# Redesigning a minibinder for NEURL4

The target was a stretch of human Neuralized-like protein 4 (NEURL4): TLEFLENHGKNILLSNGNRTATRVASYNQGIVVINQPLVPQLLVQVRIDFLNRQWTSSLVLGVITCAPERLNFPASACALKRAAWLLRGRGVFHNGLKICEKFGPNLDTCPEGTILGLRLDSSGGLHLHVNGVDQGVAVPDVPQPCHALVDLYGQCEQVTIVNP

The starting design was a helical minibinder of 96 residues: DELERKIEEIIYRAFELVEKGELEEALELIVEAIRLAVENKDKDLLVLAIYIIANIAQELGDPELLEKVLELAEEAYELTKDPEIKWLIEYLEKDL

Backbone model:
Amino acid sequence: TLEFLENHGKNILLSNGNRTATRVASYNQGIVVINQPLVPQLLVQVRIDFLNRQWTSSLVLGVITCAPERLNFPASACALKRAAWLLRGRGVFHNGLKICEKFGPNLDTCPEGTILGLRLDSSGGLHLHVNGVDQGVAVPDVPQPCHALVDLYGQCEQVTIVNP
Amino acid sequence: DELERKIEEIIYRAFELVEKGELEEALELIVEAIRLAVENKDKDLLVLAIYIIANIAQELGDPELLEKVLELAEEAYELTKDPEIKWLIEYLEKDL
Repeated sequence: TLEFLENHGKNILLSNGNRTATRVASYNQGIVVINQPLVPQLLVQVRIDFLNRQWTSSLVLGVITCAPERLNFPASACALKRAAWLLRGRGVFHNGLKICEKFGPNLDTCPEGTILGLRLDSSGGLHLHVNGVDQGVAVPDVPQPCHALVDLYGQCEQVTIVNP
Repeated sequence: DELERKIEEIIYRAFELVEKGELEEALELIVEAIRLAVENKDKDLLVLAIYIIANIAQELGDPELLEKVLELAEEAYELTKDPEIKWLIEYLEKDL
């Protein structure tokens, strides 16, 4: 069963059998990680449940390739030291380097109810799904094993893991 | 340790400045962070700082700076042997 890991940002409260993550303070410290690595047959999906529209930036979505159980998470996903591929706003980032200026929708504008999905294809390509629609390959060859990550940043205050 | 924590804080500050488009200020900070990471022999922070200065060079569009960043990355690879730096070098050379 897909769940968020116990190791998470310090402003996160897990509920609903660890399938719902809520940021209960501030605008950051909201990193959560899915408990199972991505494999080609697995689509990990989260629904945006609650947004605080007072912020301009919203959630970050992506993968990390280091073991997540022992990481000390930074205040935001964009400050992860390495081994991360992240979708933020309209861009794709690897370890802080913008490798694609525009991919898929702008995450900062996704409304409540949006279902965001990540999966690997058979070649190791990372796909983004938005409301069930494959947006294509964001990152062509992600090292495995990797884990899906969500940073409940800024606007994003709650997400829930949903079944495909 | 205390120095490692301070280096991390400089790096995170530089990253935030890049996001705001304050590229010259970010460059000043990240150059200092690289120097400190080398002195402190902090391989992980050096790798992160090299990635950030590469991003700054790309955003500035300055070919002389990008060449200097490649030189720094090659030196950092020799110090760390970290495959993430090798990936970065190949990435930058392909796009130039």

The site on NEURL4 combined a short helix (Cys78 and Ala79), a positively charged loop (Lys81 and Arg82), and the strands and turn running from Phe93 to Ile99, with Arg88 on another strand. The binder faced it with helices 1, 3 and 5. All structures and binding outcomes here are computational predictions, and none came from an assay.

## Leucine 48 to tyrosine

The leucine 48 to tyrosine variant probably bound about as strongly as the starting design, according to the prediction. On binder helix 3, leucine rested against target Lys81, and the larger tyrosine also reached Arg82. That reach brought no clear benefit, so the starting design remained the current lead.

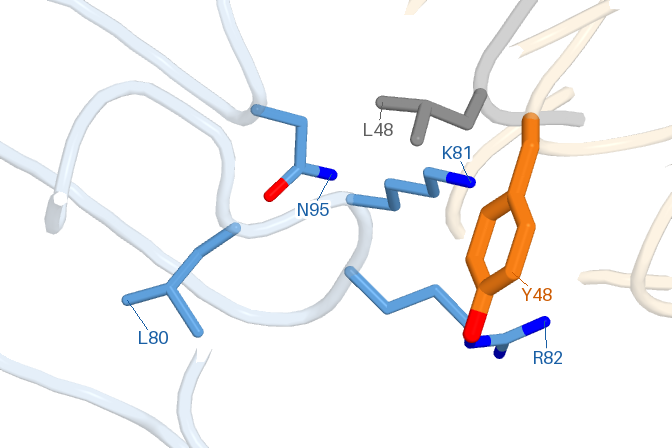
Leucine 48 to tyrosine, with the old side chain gray, the new one orange, and target Leu80, Lys81, Arg82 and Asn95 blue. The close-ups each come from a single predicted structure, whose polar contacts are dashed; some don't hold up in repeat predictions, and the text doesn't count them.

## Lysine 43 to glutamate

The lysine 43 to glutamate variant was expected to bind about as well as the current lead. Neither side chain at this helix 3 position touched the target steadily, which may explain why reversing the charge mattered little. The substitution was not kept.

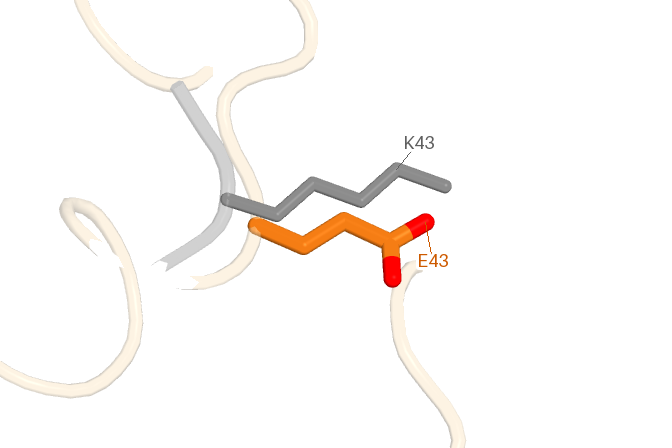
Lysine 43 to glutamate, with no target residue near enough to draw.

## Tyrosine 12 to leucine and leucine 48 to tryptophan

When tyrosine 12 to leucine and leucine 48 to tryptophan were applied together, predicted binding rose sharply. Position 12, on helix 1, still lay against target Ala79, while tryptophan's broad ring covered both Ala79 and Lys81. Binder Ile52 now met target Gly96, and binder Asn55 and Glu84 gained hydrogen bonds to the target backbone, suggesting a closer overall fit. The pair became the current lead.

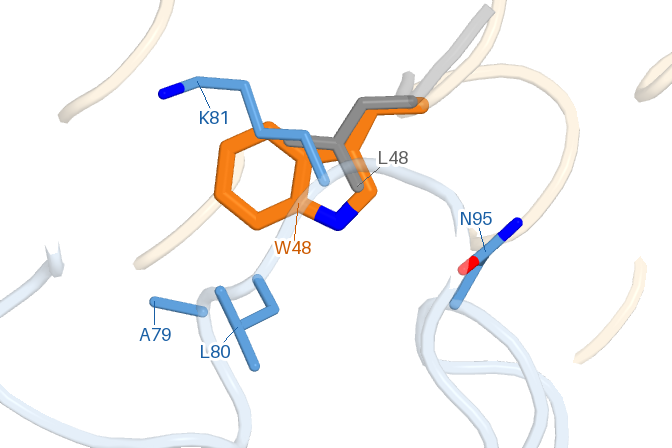
Leucine 48 to tryptophan beside target Ala79, Leu80, Lys81 and Asn95.

## Tryptophan 48 to glutamine

The tryptophan 48 to glutamine variant was modelled as engaging the target about as strongly as the current lead. Glutamine stayed against target Lys81 but left Ala79, and helix 1 lost contacts with target Cys78, Lys81 and Arg88. The contacts did not explain why these losses cost so little. Tryptophan stayed.

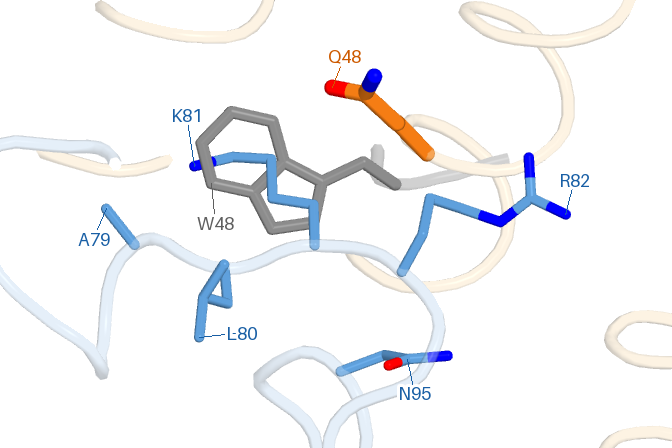
Tryptophan 48 to glutamine near target Ala79, Lys81, Arg82 and Asn95.

## Leucine 12 to tyrosine

For predicted binding, leucine 12 to tyrosine was beneficial. Both side chains touched target Ala79, so the contacts offered no clear reason, though a flat ring may cover that small residue better. This variant became the current lead. It differed from the start only by binder Trp48, which isolated that substitution as the source of the gain so far.

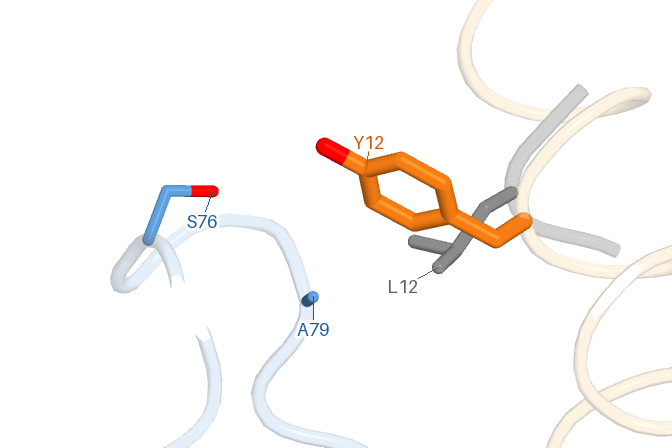
Leucine 12 to tyrosine next to target Ser76 and Ala79.

## Aspartate 44 to glutamate, glutamate 59 to aspartate and tyrosine 91 to tryptophan

The variant combining aspartate 44 to glutamate, glutamate 59 to aspartate and tyrosine 91 to tryptophan was predicted to bind far less strongly than the current lead. On helix 3, position 44 lost its salt bridge to target Arg82, and position 59 lost its bridge to target Lys98. On helix 5, Trp91 covered target Leu97 and Ile99 as tyrosine had. The acids kept their charge, so their altered reach may have been responsible, but the effects could not be separated. All three were dropped.

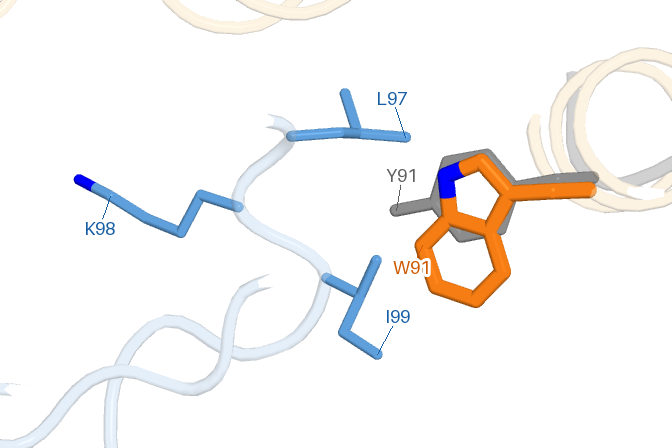
Tyrosine 91 to tryptophan alongside target Leu97, Lys98 and Ile99.

## Glutamate 19 to aspartate and tryptophan 48 to tyrosine

With glutamate 19 to aspartate and tryptophan 48 to tyrosine, the design was expected to bind about as well as the current lead. The shorter acid on helix 1 still paired with target Arg88. Binder Tyr48 retained target Lys81 but not Ala79, much as glutamine had. The current lead was unchanged.

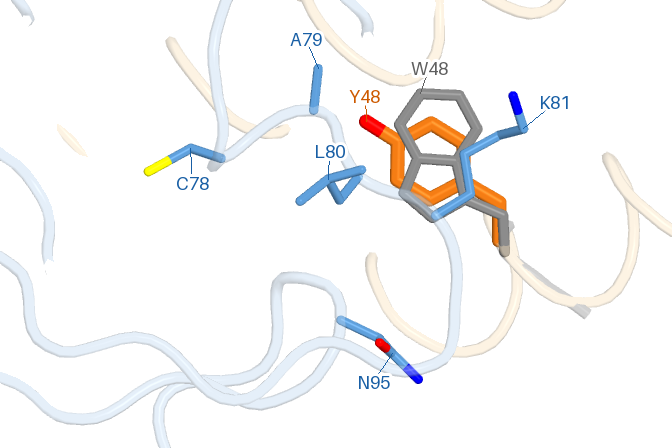
Tryptophan 48 to tyrosine near target Cys78, Ala79, Lys81 and Asn95.

## Phenylalanine 15 to isoleucine, aspartate 82 to tryptophan and glutamate 84 to methionine

When phenylalanine 15 to isoleucine, aspartate 82 to tryptophan and glutamate 84 to methionine were applied, computed binding fell steeply. Previously, Phe15 on helix 1 had touched target Cys78. Binder Asp82, in a loop, and Glu84, on helix 5, had both paired with target Arg82, and the glutamate had hydrogen-bonded to target Ala83, His94 and Asn95. Hydrophobic replacements would presumably dismantle that network, but the variant could not be placed reliably, leaving its contacts unknown. It was discarded.

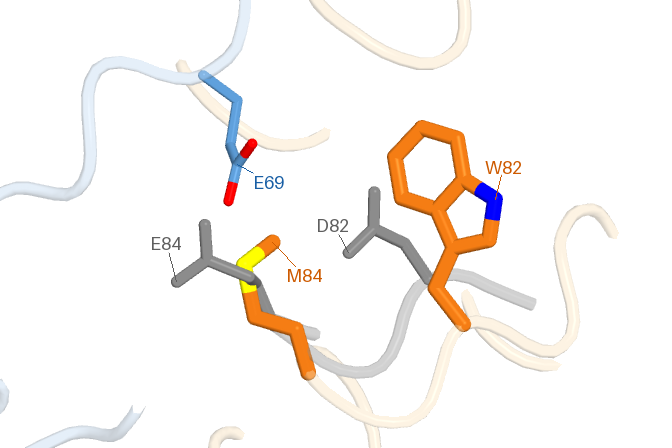
Glutamate 84 to methionine and aspartate 82 to tryptophan near target Glu69, with the old binder overlaid on the new pose.

## Glutamate 8 to glutamine, glutamate 19 to aspartate and lysine 43 to glutamate

The variant carrying glutamate 8 to glutamine, glutamate 19 to aspartate and lysine 43 to glutamate was predicted to engage the target far more strongly than the current lead. Position 8, on helix 1, gave up its salt bridge to target Lys81. Binder Asp19 held target Arg88, while binder Glu43 made no steady contact.

The new contacts appeared elsewhere on helix 1, where Tyr12 reached target Cys78 and Phe15 added target Arg88 and Phe93. Perhaps the shorter acid let the helix settle closer, although it had brought no gain alongside binder Tyr48. No single substitution could be credited, and all three entered the current lead.

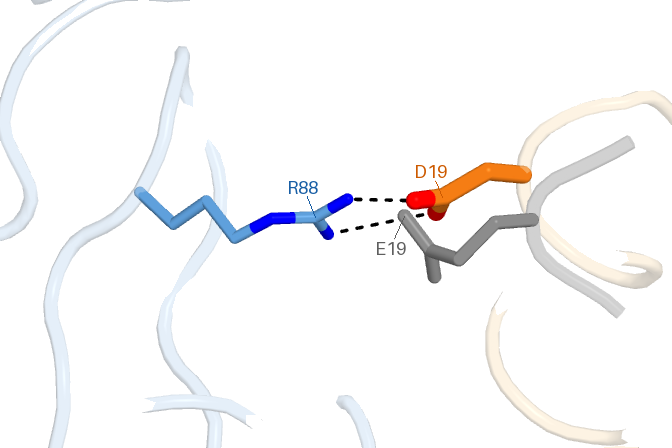
Glutamate 19 to aspartate facing target Arg88.

## Glutamine 58 to glutamate

For modelled binding, glutamine 58 to glutamate was harmful. On helix 3, glutamine had hydrogen-bonded to the backbone of target Lys98, whereas glutamate only grazed Leu97 and Lys98. An amide can donate a hydrogen bond and a carboxylate cannot, which plausibly explains the loss. Glutamine was retained.

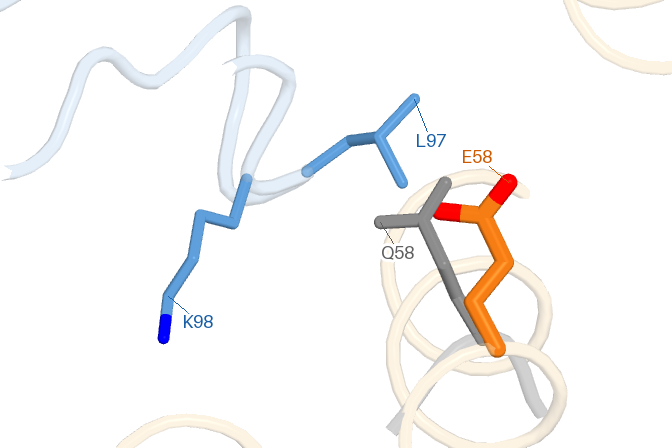
Glutamine 58 to glutamate beside target Leu97 and Lys98.

## Glutamine 8 to glutamate and leucine 79 to arginine

In the prediction, the variant with glutamine 8 to glutamate and leucine 79 to arginine bound about as strongly as the current lead. Binder Glu8 regained its salt bridge to target Lys81, while position 79, on helix 4, made no lasting contact before or after. Binder Phe15 lost touch with target Arg88, so gains and losses may have cancelled. Neither substitution was kept.

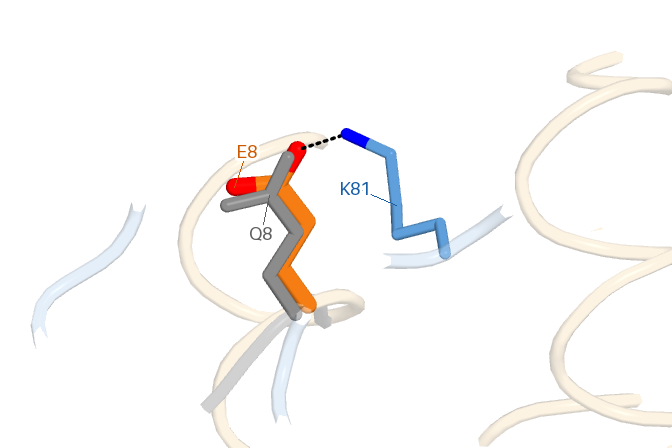
Glutamine 8 to glutamate opposite target Lys81.

## Aspartate 44 to glutamate, valine 47 to isoleucine and leucine 79 to arginine

With aspartate 44 to glutamate, valine 47 to isoleucine and leucine 79 to arginine, the design was expected to bind less tightly than the current lead. Binder Glu44 now bridged target Lys81 as well as Arg82, while binder positions 47 (helix 3) and 79 remained without steady contacts. Farther along helix 3, Gln58 and Glu59 lost their bonds to target Lys98. The longer acid may have shifted the helix, though it was never tested alone. The variant was set aside.

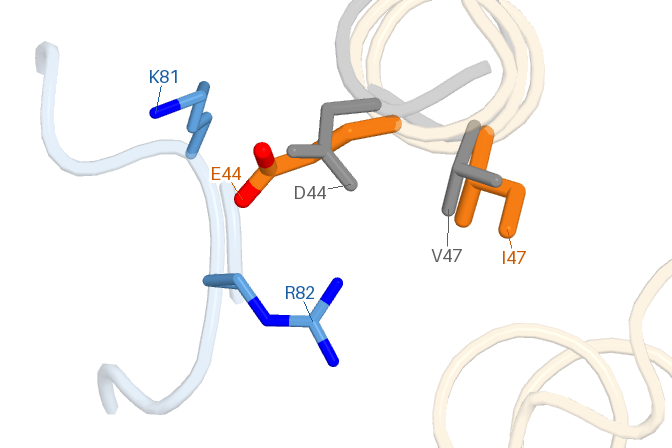
Aspartate 44 to glutamate and valine 47 to isoleucine near target Lys81 and Arg82.

## Glutamine 8 to glutamate and phenylalanine 15 to leucine

When glutamine 8 to glutamate and phenylalanine 15 to leucine were applied, predicted binding dropped sharply. Binder Glu8 again paired with target Lys81. The phenylalanine ring had nestled among target Cys78, Arg88, Phe93 and Gly96, but the smaller leucine held none of them, and binder Tyr12, Ile52 and Asn55 also lost contacts. Since binder Glu8 had been tolerated earlier, the missing ring was the likelier cause. The current lead stood.

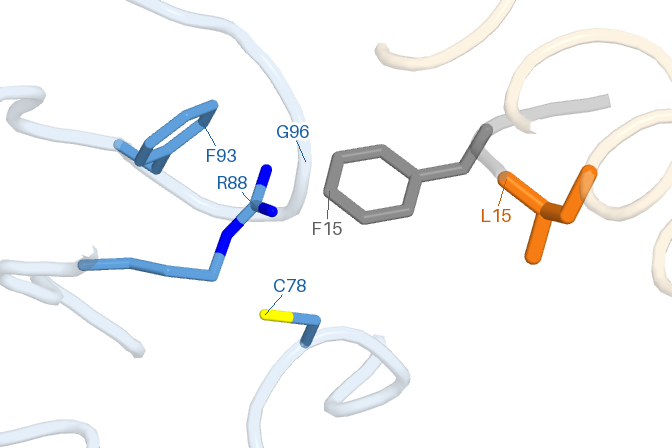
Phenylalanine 15 to leucine with target Cys78, Arg88, Phe93 and Gly96.

## Glutamine 8 to glutamate and glutamate 84 to aspartate

The variant pairing glutamine 8 to glutamate with glutamate 84 to aspartate was computed to engage the target far less strongly than the current lead. Binder Glu8 and Asp84 formed salt bridges with target Lys81 and Arg82, respectively. However, the shorter acid lost its hydrogen bonds to target His94, Asn95 and the Ala83 backbone, suggesting that charge could not make up for reach. Neither substitution was carried forward.

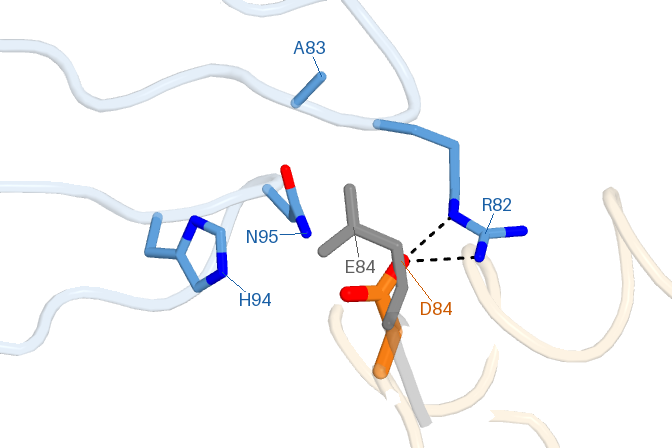
Glutamate 84 to aspartate with target Arg82, Ala83, His94 and Asn95.

## The final design

The best design combined glutamate 8 to glutamine, glutamate 19 to aspartate, lysine 43 to glutamate and leucine 48 to tryptophan. Its interface was confidently modelled, and its predicted binding far exceeded that of the starting design.

Its sequence was: DELERKIQEIIYRAFELVDKGELEEALELIVEAIRLAVENKDEDLLVWAIYIIANIAQELGDPELLEKVLELAEEAYELTKDPEIKWLIEYLEKDL

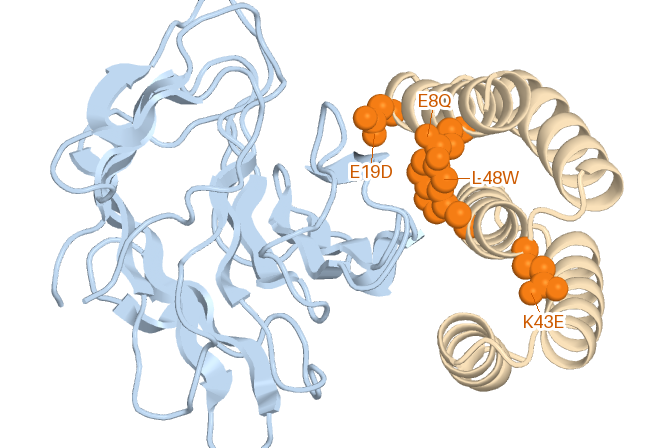
The final complex, with NEURL4 pale blue, the binder pale orange and the substituted side chains as orange spheres.

## What NEURL4 wanted from a binder

The predictions favored aromatic rings on helix 1: Tyr12 over target Cys78 and Ala79, and Phe15 among target Cys78, Arg88, Phe93 and Gly96. At binder position 48, tryptophan beat leucine, although glutamine, and tyrosine alongside Asp19, were tolerated in its place. Binder Tyr51, Asn55, Trp87 and Tyr91 lined the target stretch from His94 to Ile99, but their individual contributions were untested.

The favored polar contacts were a hydrogen bond donor at binder position 58, a full-length glutamate at 84, and binder acids facing target bases: Asp19 with Arg88, Asp44 and Asp82 with Arg82, and Glu59 with Lys98. A salt bridge from binder position 8 appeared dispensable.

The predictions argued against an acid at binder position 58. With less certainty, because the substitutions came in groups, they also disfavored removing the ring at 15, lengthening the acid at 44, shortening those at 59 or 84, and making 82 and 84 hydrophobic.